# Side-chain changes in a minibinder against a Thiothrix Bro-N domain-containing protein

The starting design was a 74-residue minibinder, modelled with its third strand paired against a strand of the target, a Bro-N domain-containing protein from Thiothrix.

Target sequence: MAAAPAQIQIRYIQEEDRILMRINTVASEEFRFWLTRRFLMRLWPVLQDALMSSPAVKQHSDYSSRQAIVAFEHERAQSKAAFNNPFRDADHLPLGTDPLLVVKAGFRHKENGALQIAFKDNHDKGVDLNLSNELLHLLCKLLDDAAQQSDWKMTALLPNITETASPVAAHQLN

Starting binder: MRFYELKEKDKEKIKIANEIFKKLFPENSEKTVKGILVEPNFIFFKTEDPLYMYVFQDKEEYKEIAKELLKLIN

Folding the sequences together gives this model.
Amino acid sequence: MAAAPAQIQIRYIQEEDRILMRINTVASEEFRFWLTRRFLMRLWPVLQDALMSSPAVKQHSDYSSRQAIVAFEHERAQSKAAFNNPFRDADHLPLGTDPLLVVKAGFRHKENGALQIAFKDNHDKGVDLNLSNELLHLLCKLLDDAAQQSDWKMTALLPNITETASPVAAHQLN
Amino acid sequence: MRFYELKEKDKEKIKIANEIFKKLFPENSEKTVKGILVEPNFIFFKTEDPLYMYVFQDKEEYKEIAKELLKLIN
């Protein structure tokens, strides 16, 4: 069964040179994952493709219009997010206290711009996550913020079609 | 992403791709591979649904798997 996240916390951990992703649920469960620079570099384009696949975006064939709608959806998702709410510690850690090193992923596109993501380690331990379009936007925002805290210099390498300073911008797809 | 598409007429290539996929994703052994993307240290497998990504931690494991998959592309 796939889990629906309640809160997501993403932090760059300098001592590990990895991103720590913590996800909890309303059932007081928490899942912990390590994301390496290598993994994030390949995850990011998949997430961007998923944002471009929402129903509102797909109604337009023009790239500039599609990007403008993605940016609008991103701004709307951020305005609804409660970034100031502290991450609540969960009662249960079904995958254990040590974060899993993610080396496998599965991506299943859903209607309404939702994405189901399986994150797994090399022993197939992990979880399937249902991300609404709004949570997908939040996930991308948090990953970008965490990557900016690193020495990875990924800002120029990660295409970001949702920059807050640019209301409508065409980004070149890699 | 630009996948190498496995055409239905290429049944031997599909059989080999499926065998390799099952080694990496044993819990998804029922899937049929329709596309492959080989990049340094990671491989994507396109199925009808979902899209799978595998990031290798062992360079020798990657080299062995990539060599087999690249034979299908060439």

Binder Leu51, Met53 and Val55 made backbone hydrogen bonds with target Phe107, Ala105 and Val103, respectively. They also reached a helical surface of the target that included Arg38, Phe39, Arg42 and Val46. All structures and shifts in binding described here came from computation, not experiment. Each mutant was built on and compared with the current lead, initially the starting design.

## Lysine 31 to isoleucine

Binder Lys31 sat in a loop, near the like charge of target Arg108. The isoleucine mutant badly underperformed in silico and was dropped. It could not be placed reliably on the target, so the contacts do not explain why removing an apparent repulsion cost so much.

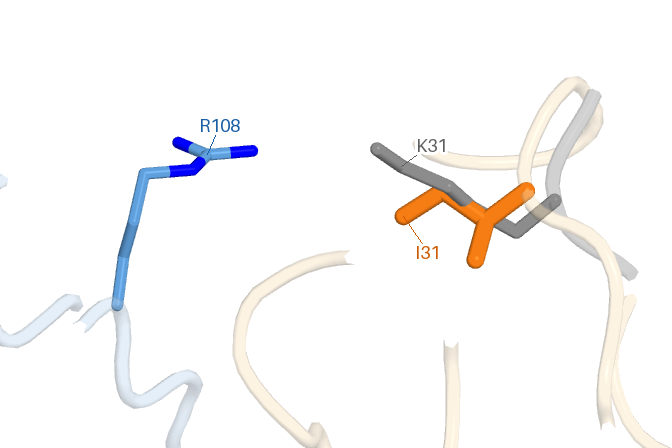
Lysine 31 to isoleucine, overlaid on the earlier design's pose, with the old side chain gray, the new one orange and target Arg108 blue. Throughout, dashed lines are the polar contacts of just the one model drawn; the text counts only contacts that most of the models share.

## Methionine 53 to isoleucine

In the binder's third strand, Met53 lay against target Phe39, Arg42 and Phe107. Isoleucine was predicted to be severely damaging, so methionine stayed. No trustworthy binding arrangement emerged, but a shorter side chain that branches near the backbone may fit this site less well than flexible methionine.

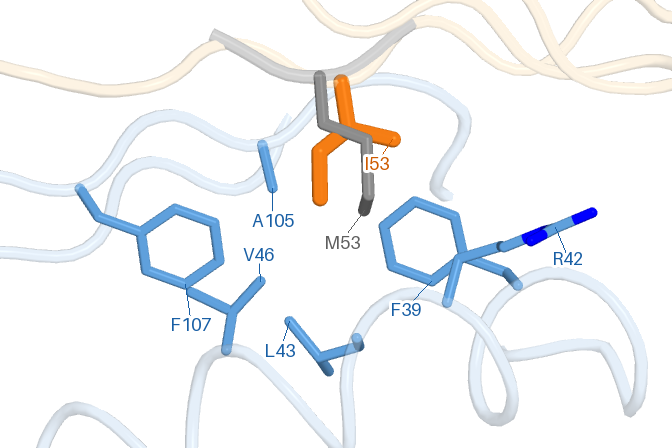
Methionine 53 to isoleucine, among target Phe39, Arg42, Leu43, Val46, Ala105 and Phe107.

## Proline 50 to methionine

Binder Pro50, in the loop leading into the third strand, touched target Phe107 and Arg108. With methionine there, the design was predicted to bind far better and became the current lead. Met50 kept both contacts and added target Gly106, while binder Met53 gained target Leu43. The longer reach probably helped, and losing proline's backbone constraint may have too.

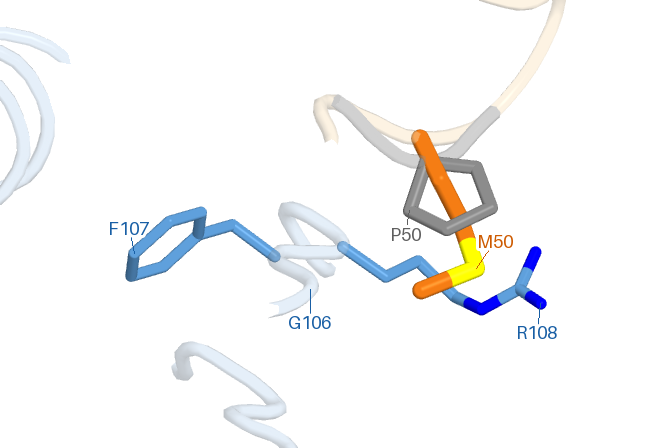
Proline 50 to methionine, beside target Gly106, Phe107 and Arg108.

## Asparagine 41 to glutamate

Asn41, in a binder loop, rested against target Arg38. Glutamate was about equal by the score and was not adopted. It preserved the contact and formed a salt bridge with Arg38, and binder Gln57 picked up target Asn122. The cost of stripping water from the charges may have offset their attraction.

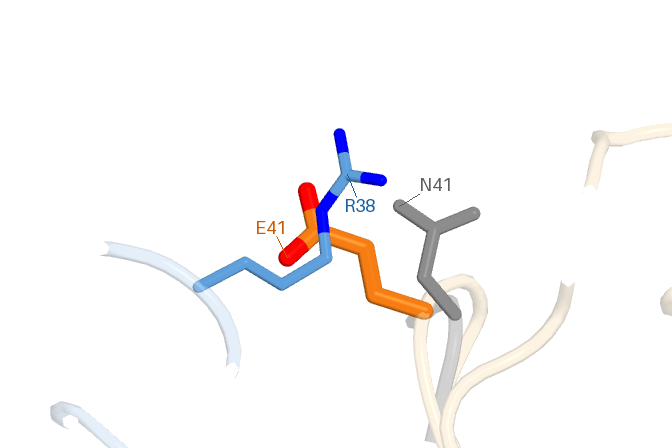
Asparagine 41 to glutamate, next to target Arg38.

## Phenylalanine 44 to tyrosine

In the current lead, Phe44 on the binder's second strand contacted target Arg42. Tyrosine was predicted to be tolerated without benefit, and phenylalanine remained. A hydrogen bond to the Arg42 backbone replaced the packing, and binder Tyr52 settled against target Gly106, apparently an even trade.

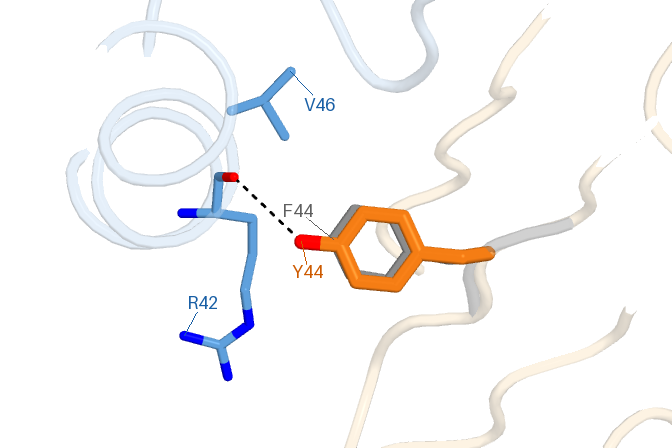
Phenylalanine 44 to tyrosine, with target Arg42 and Val46.

## Glutamate 27 to tyrosine

Binder loop residue Glu27 lay against target Asp124, although both are negatively charged. The tyrosine mutant was inferior by the score and was set aside. Tyr27 still touched Asp124, without the repulsion. One possible explanation is that glutamate also attracted target Lys120, with which it formed a salt bridge in a later model.

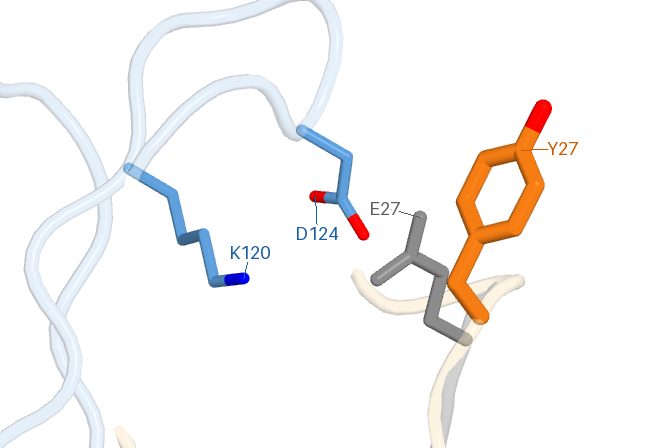
Glutamate 27 to tyrosine, near target Lys120 and Asp124.

## Methionine 50 to leucine

Binder Met50 stretched across target Gly106, Phe107 and Arg108. The leucine version was predicted to bind much worse, leaving methionine in place. Leu50 held only the Arg108 contact, which suggests that hydrophobicity alone was insufficient: the branched side chain covered less of the strand and offered nothing in exchange.

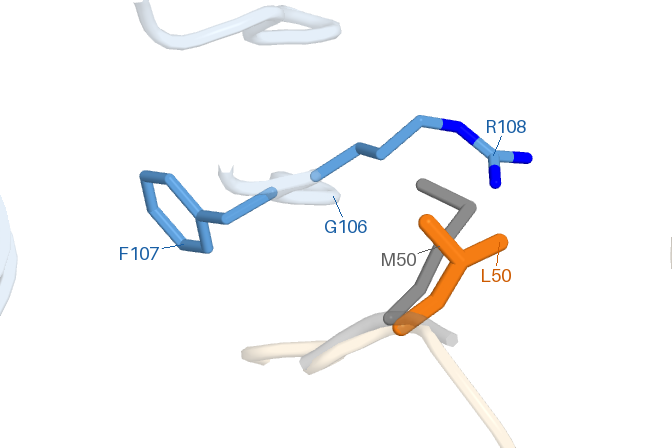
Methionine 50 to leucine, alongside target Gly106, Phe107 and Arg108.

## Tyrosine 52 to phenylalanine

Tyr52, on the binder's third strand, only grazed target Ala105 and Gly106. The phenylalanine mutant outperformed the current lead in silico and replaced it, carrying Met50 along. Phe52 made firmer contact with Gly106. Glycine has no side chain to obstruct a ring, and removing the hydroxyl may have let this one settle closer.

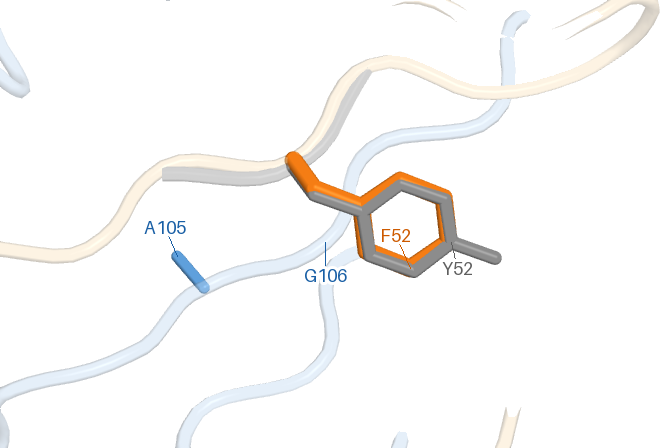
Tyrosine 52 to phenylalanine, by target Ala105 and Gly106.

## Phenylalanine 42 to alanine

On its second strand, the binder's Phe42 leaned on the target's Arg42. Trimming it to alanine was predicted to be advantageous, and the change joined Met50 and Phe52 in the current lead. Ala42 still touched the arginine, so the contacts give no clear reason. Perhaps the large ring had crowded it.

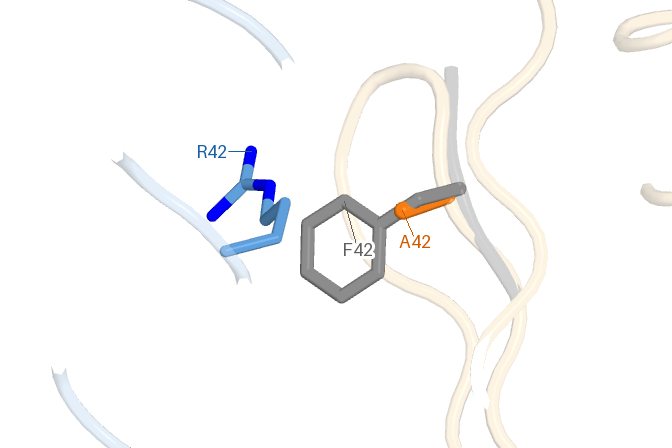
Binder phenylalanine 42 to alanine, with target Arg42.

## Valine 55 to phenylalanine

Binder Val55 paired with the backbone of target Val103 and contacted Arg38, Phe39 and Arg42. Phenylalanine performed about as well in silico and was not retained. It kept those interactions and added packing against Val103, while binder Met1 reached target Pro45. Binder Pro26, Pro40 and Phe52 lost interactions, however, possibly cancelling the gains.

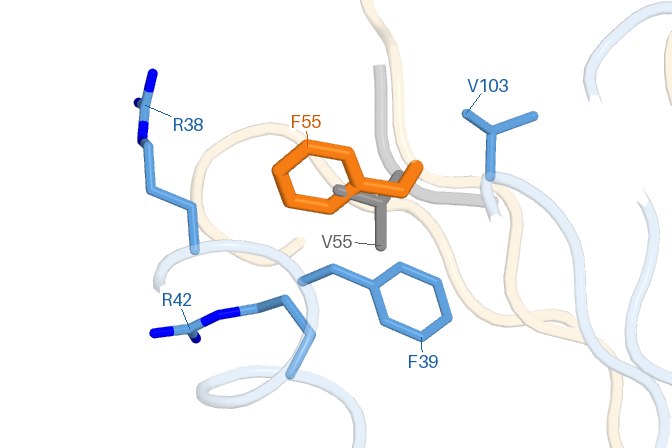
Valine 55 to phenylalanine, among target Arg38, Phe39, Arg42 and Val103.

## Glutamate 39 to aspartate

Glu39, on the binder's first strand, formed a salt bridge with target Arg42. Predicted binding was essentially unchanged with aspartate, so the current lead stood. The shorter acid scarcely reached the arginine, implying that this bridge contributed little overall.

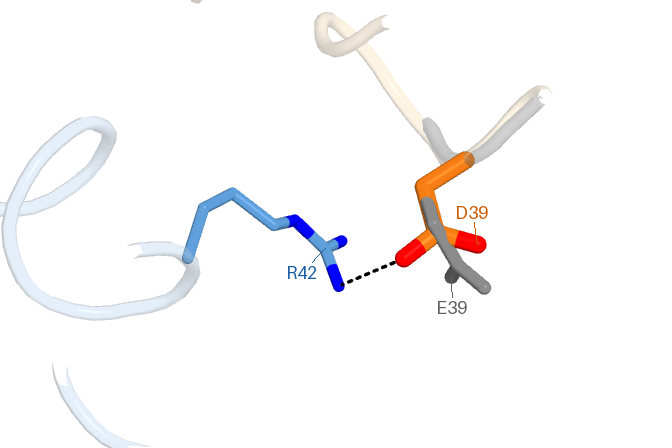
Glutamate 39 to aspartate, near target Arg42.

## Tyrosine 54 to tryptophan

The ring of Tyr54, on the binder's third strand, lay against target Lys104. Tryptophan came out level by the score and was passed over. It touched the same lysine, and binder Phe56 gained packing with target Arg38, but binder Glu27 and Phe52 lost touch with target Asp124 and Gly106, respectively. The larger ring seemed merely to redistribute contacts.

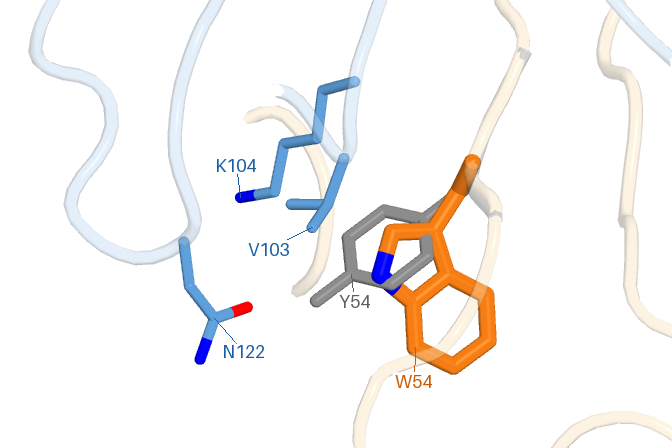
Tyrosine 54 to tryptophan, with target Val103, Lys104 and Asn122.

## Aspartate 49 to arginine

Binder loop residue Asp49 made a salt bridge with target Arg108. Reversing its charge was predicted to be tolerated, though the change was not kept. Arg49 now put a positive charge near Arg108, while binder Lys31 was no longer close to it. Flexible, solvated side chains may have absorbed the difference.

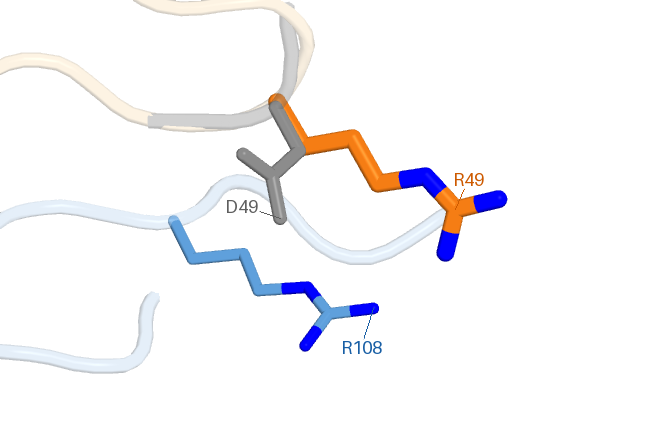
Aspartate 49 to arginine, beside target Arg108.

## Leucine 51 to lysine

Binder Leu51 touched target Val46 and Phe107 and paired with the latter's backbone. The lysine mutant roughly matched the current lead in silico without displacing it. Lys51 lost Val46 but preserved both interactions with Phe107, probably because its hydrocarbon stem could partly stand in for leucine.

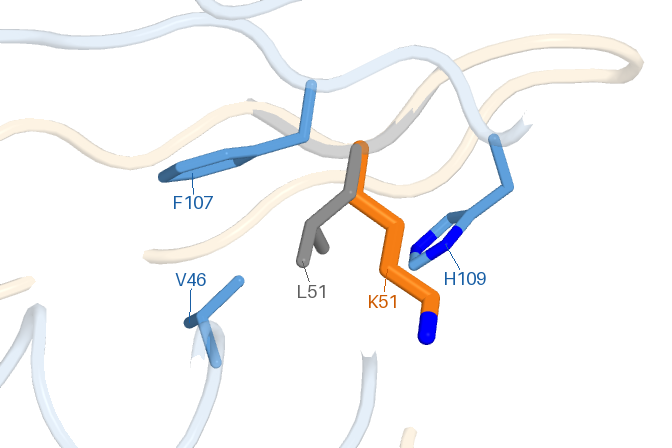
Leucine 51 to lysine, with target Val46, Phe107 and His109.

## Methionine 50 to aspartate

In the current lead, binder Met50 still covered target Gly106, Phe107 and Arg108. The aspartate mutant was predicted to bind about equally well, and methionine was retained. Like leucine, Asp50 touched only Arg108, but it also took over the salt bridge from binder Asp49. That pairing may have compensated for lost packing as leucine could not, although leucine was tried in an earlier background.

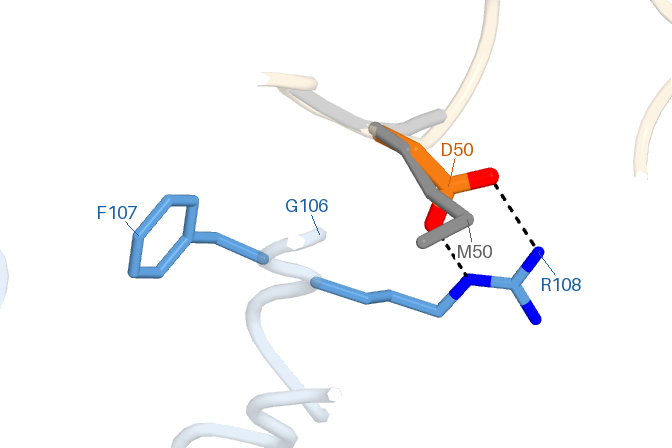
Methionine 50 to aspartate, next to target Gly106, Phe107 and Arg108.

## Proline 40 to glutamate

Pro40, in a binder loop, rested on target Arg42 and made a backbone hydrogen bond to it. Glutamate was neutral by the score and was left out. The hydrogen bond survived while the packing disappeared, so the proline ring appeared dispensable.

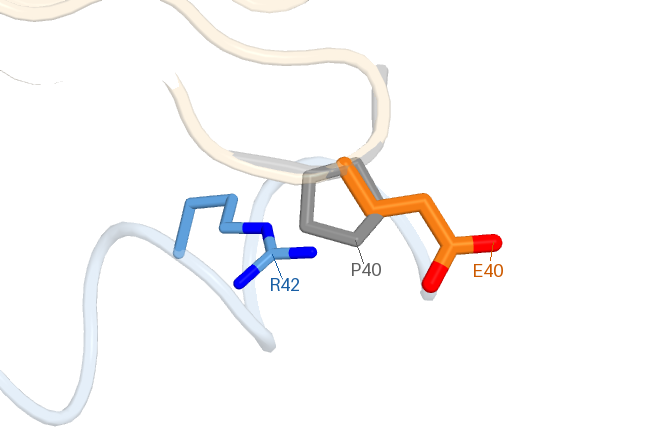
Proline 40 to glutamate, by target Arg42.

## Phenylalanine 25 to aspartate

Binder loop residue Phe25 sat against target Lys104. Aspartate was predicted to be tolerated, with no gain to carry forward. Asp25 found no stable partner, even in that lysine. Binder Met53 gained packing with target Ala105, while binder Pro26, Glu27 and Phe52 lost contacts. The ring at position 25 was probably a minor contributor.

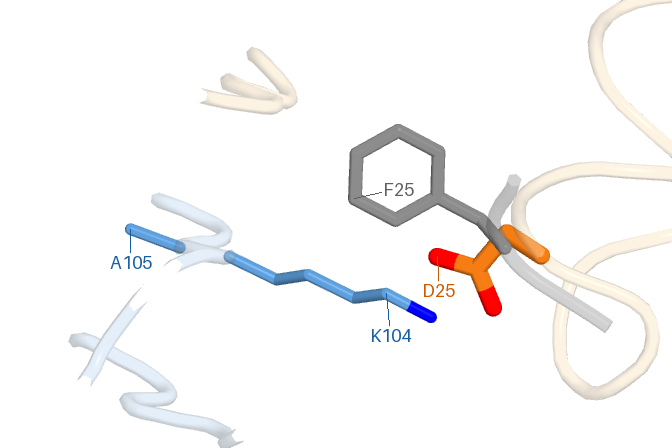
Phenylalanine 25 to aspartate, with target Lys104 and Ala105.

## The resulting design and what the predictions favor

The best design combined proline 50 to methionine, tyrosine 52 to phenylalanine and phenylalanine 42 to alanine. It far outperformed the starting design in silico, and its interface was modelled with confidence.

Final binder: MRFYELKEKDKEKIKIANEIFKKLFPENSEKTVKGILVEPNAIFFKTEDMLFMYVFQDKEEYKEIAKELLKLIN

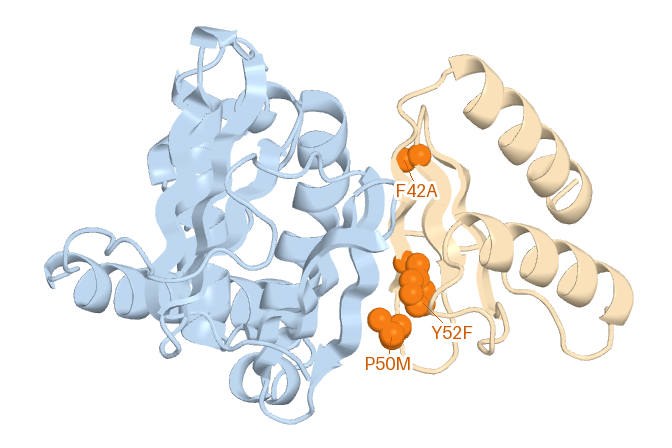
The whole final complex, with the target pale blue, the binder pale orange and side chains that differ from the start as orange spheres.

The predictions favor a binder strand that pairs through positions 51, 53 and 55 with target Phe107, Ala105 and Val103 and lays side chains against the neighboring helical surface. Binder position 53 preferred methionine to isoleucine, whereas 51 accepted leucine or lysine and 55 accepted valine or phenylalanine.

Around that core, the models favor methionine at binder position 50, with aspartate a comparable alternative beside target Arg108. They also favor phenylalanine at 52, over target Gly106, and a small alanine at 42, against target Arg42. Tyrosine and tryptophan served equally at binder position 54.

The binder changes to avoid on this evidence are isoleucine at 31 or 53, leucine at 50 and, less severely, tyrosine at 27. Simple charge matching was a poor guide to predicted binding: adding a salt bridge at 41 or losing one at 39 or 49 made little difference, and the uncharged replacements at 27 and 31 fared worse despite removing an apparent repulsion.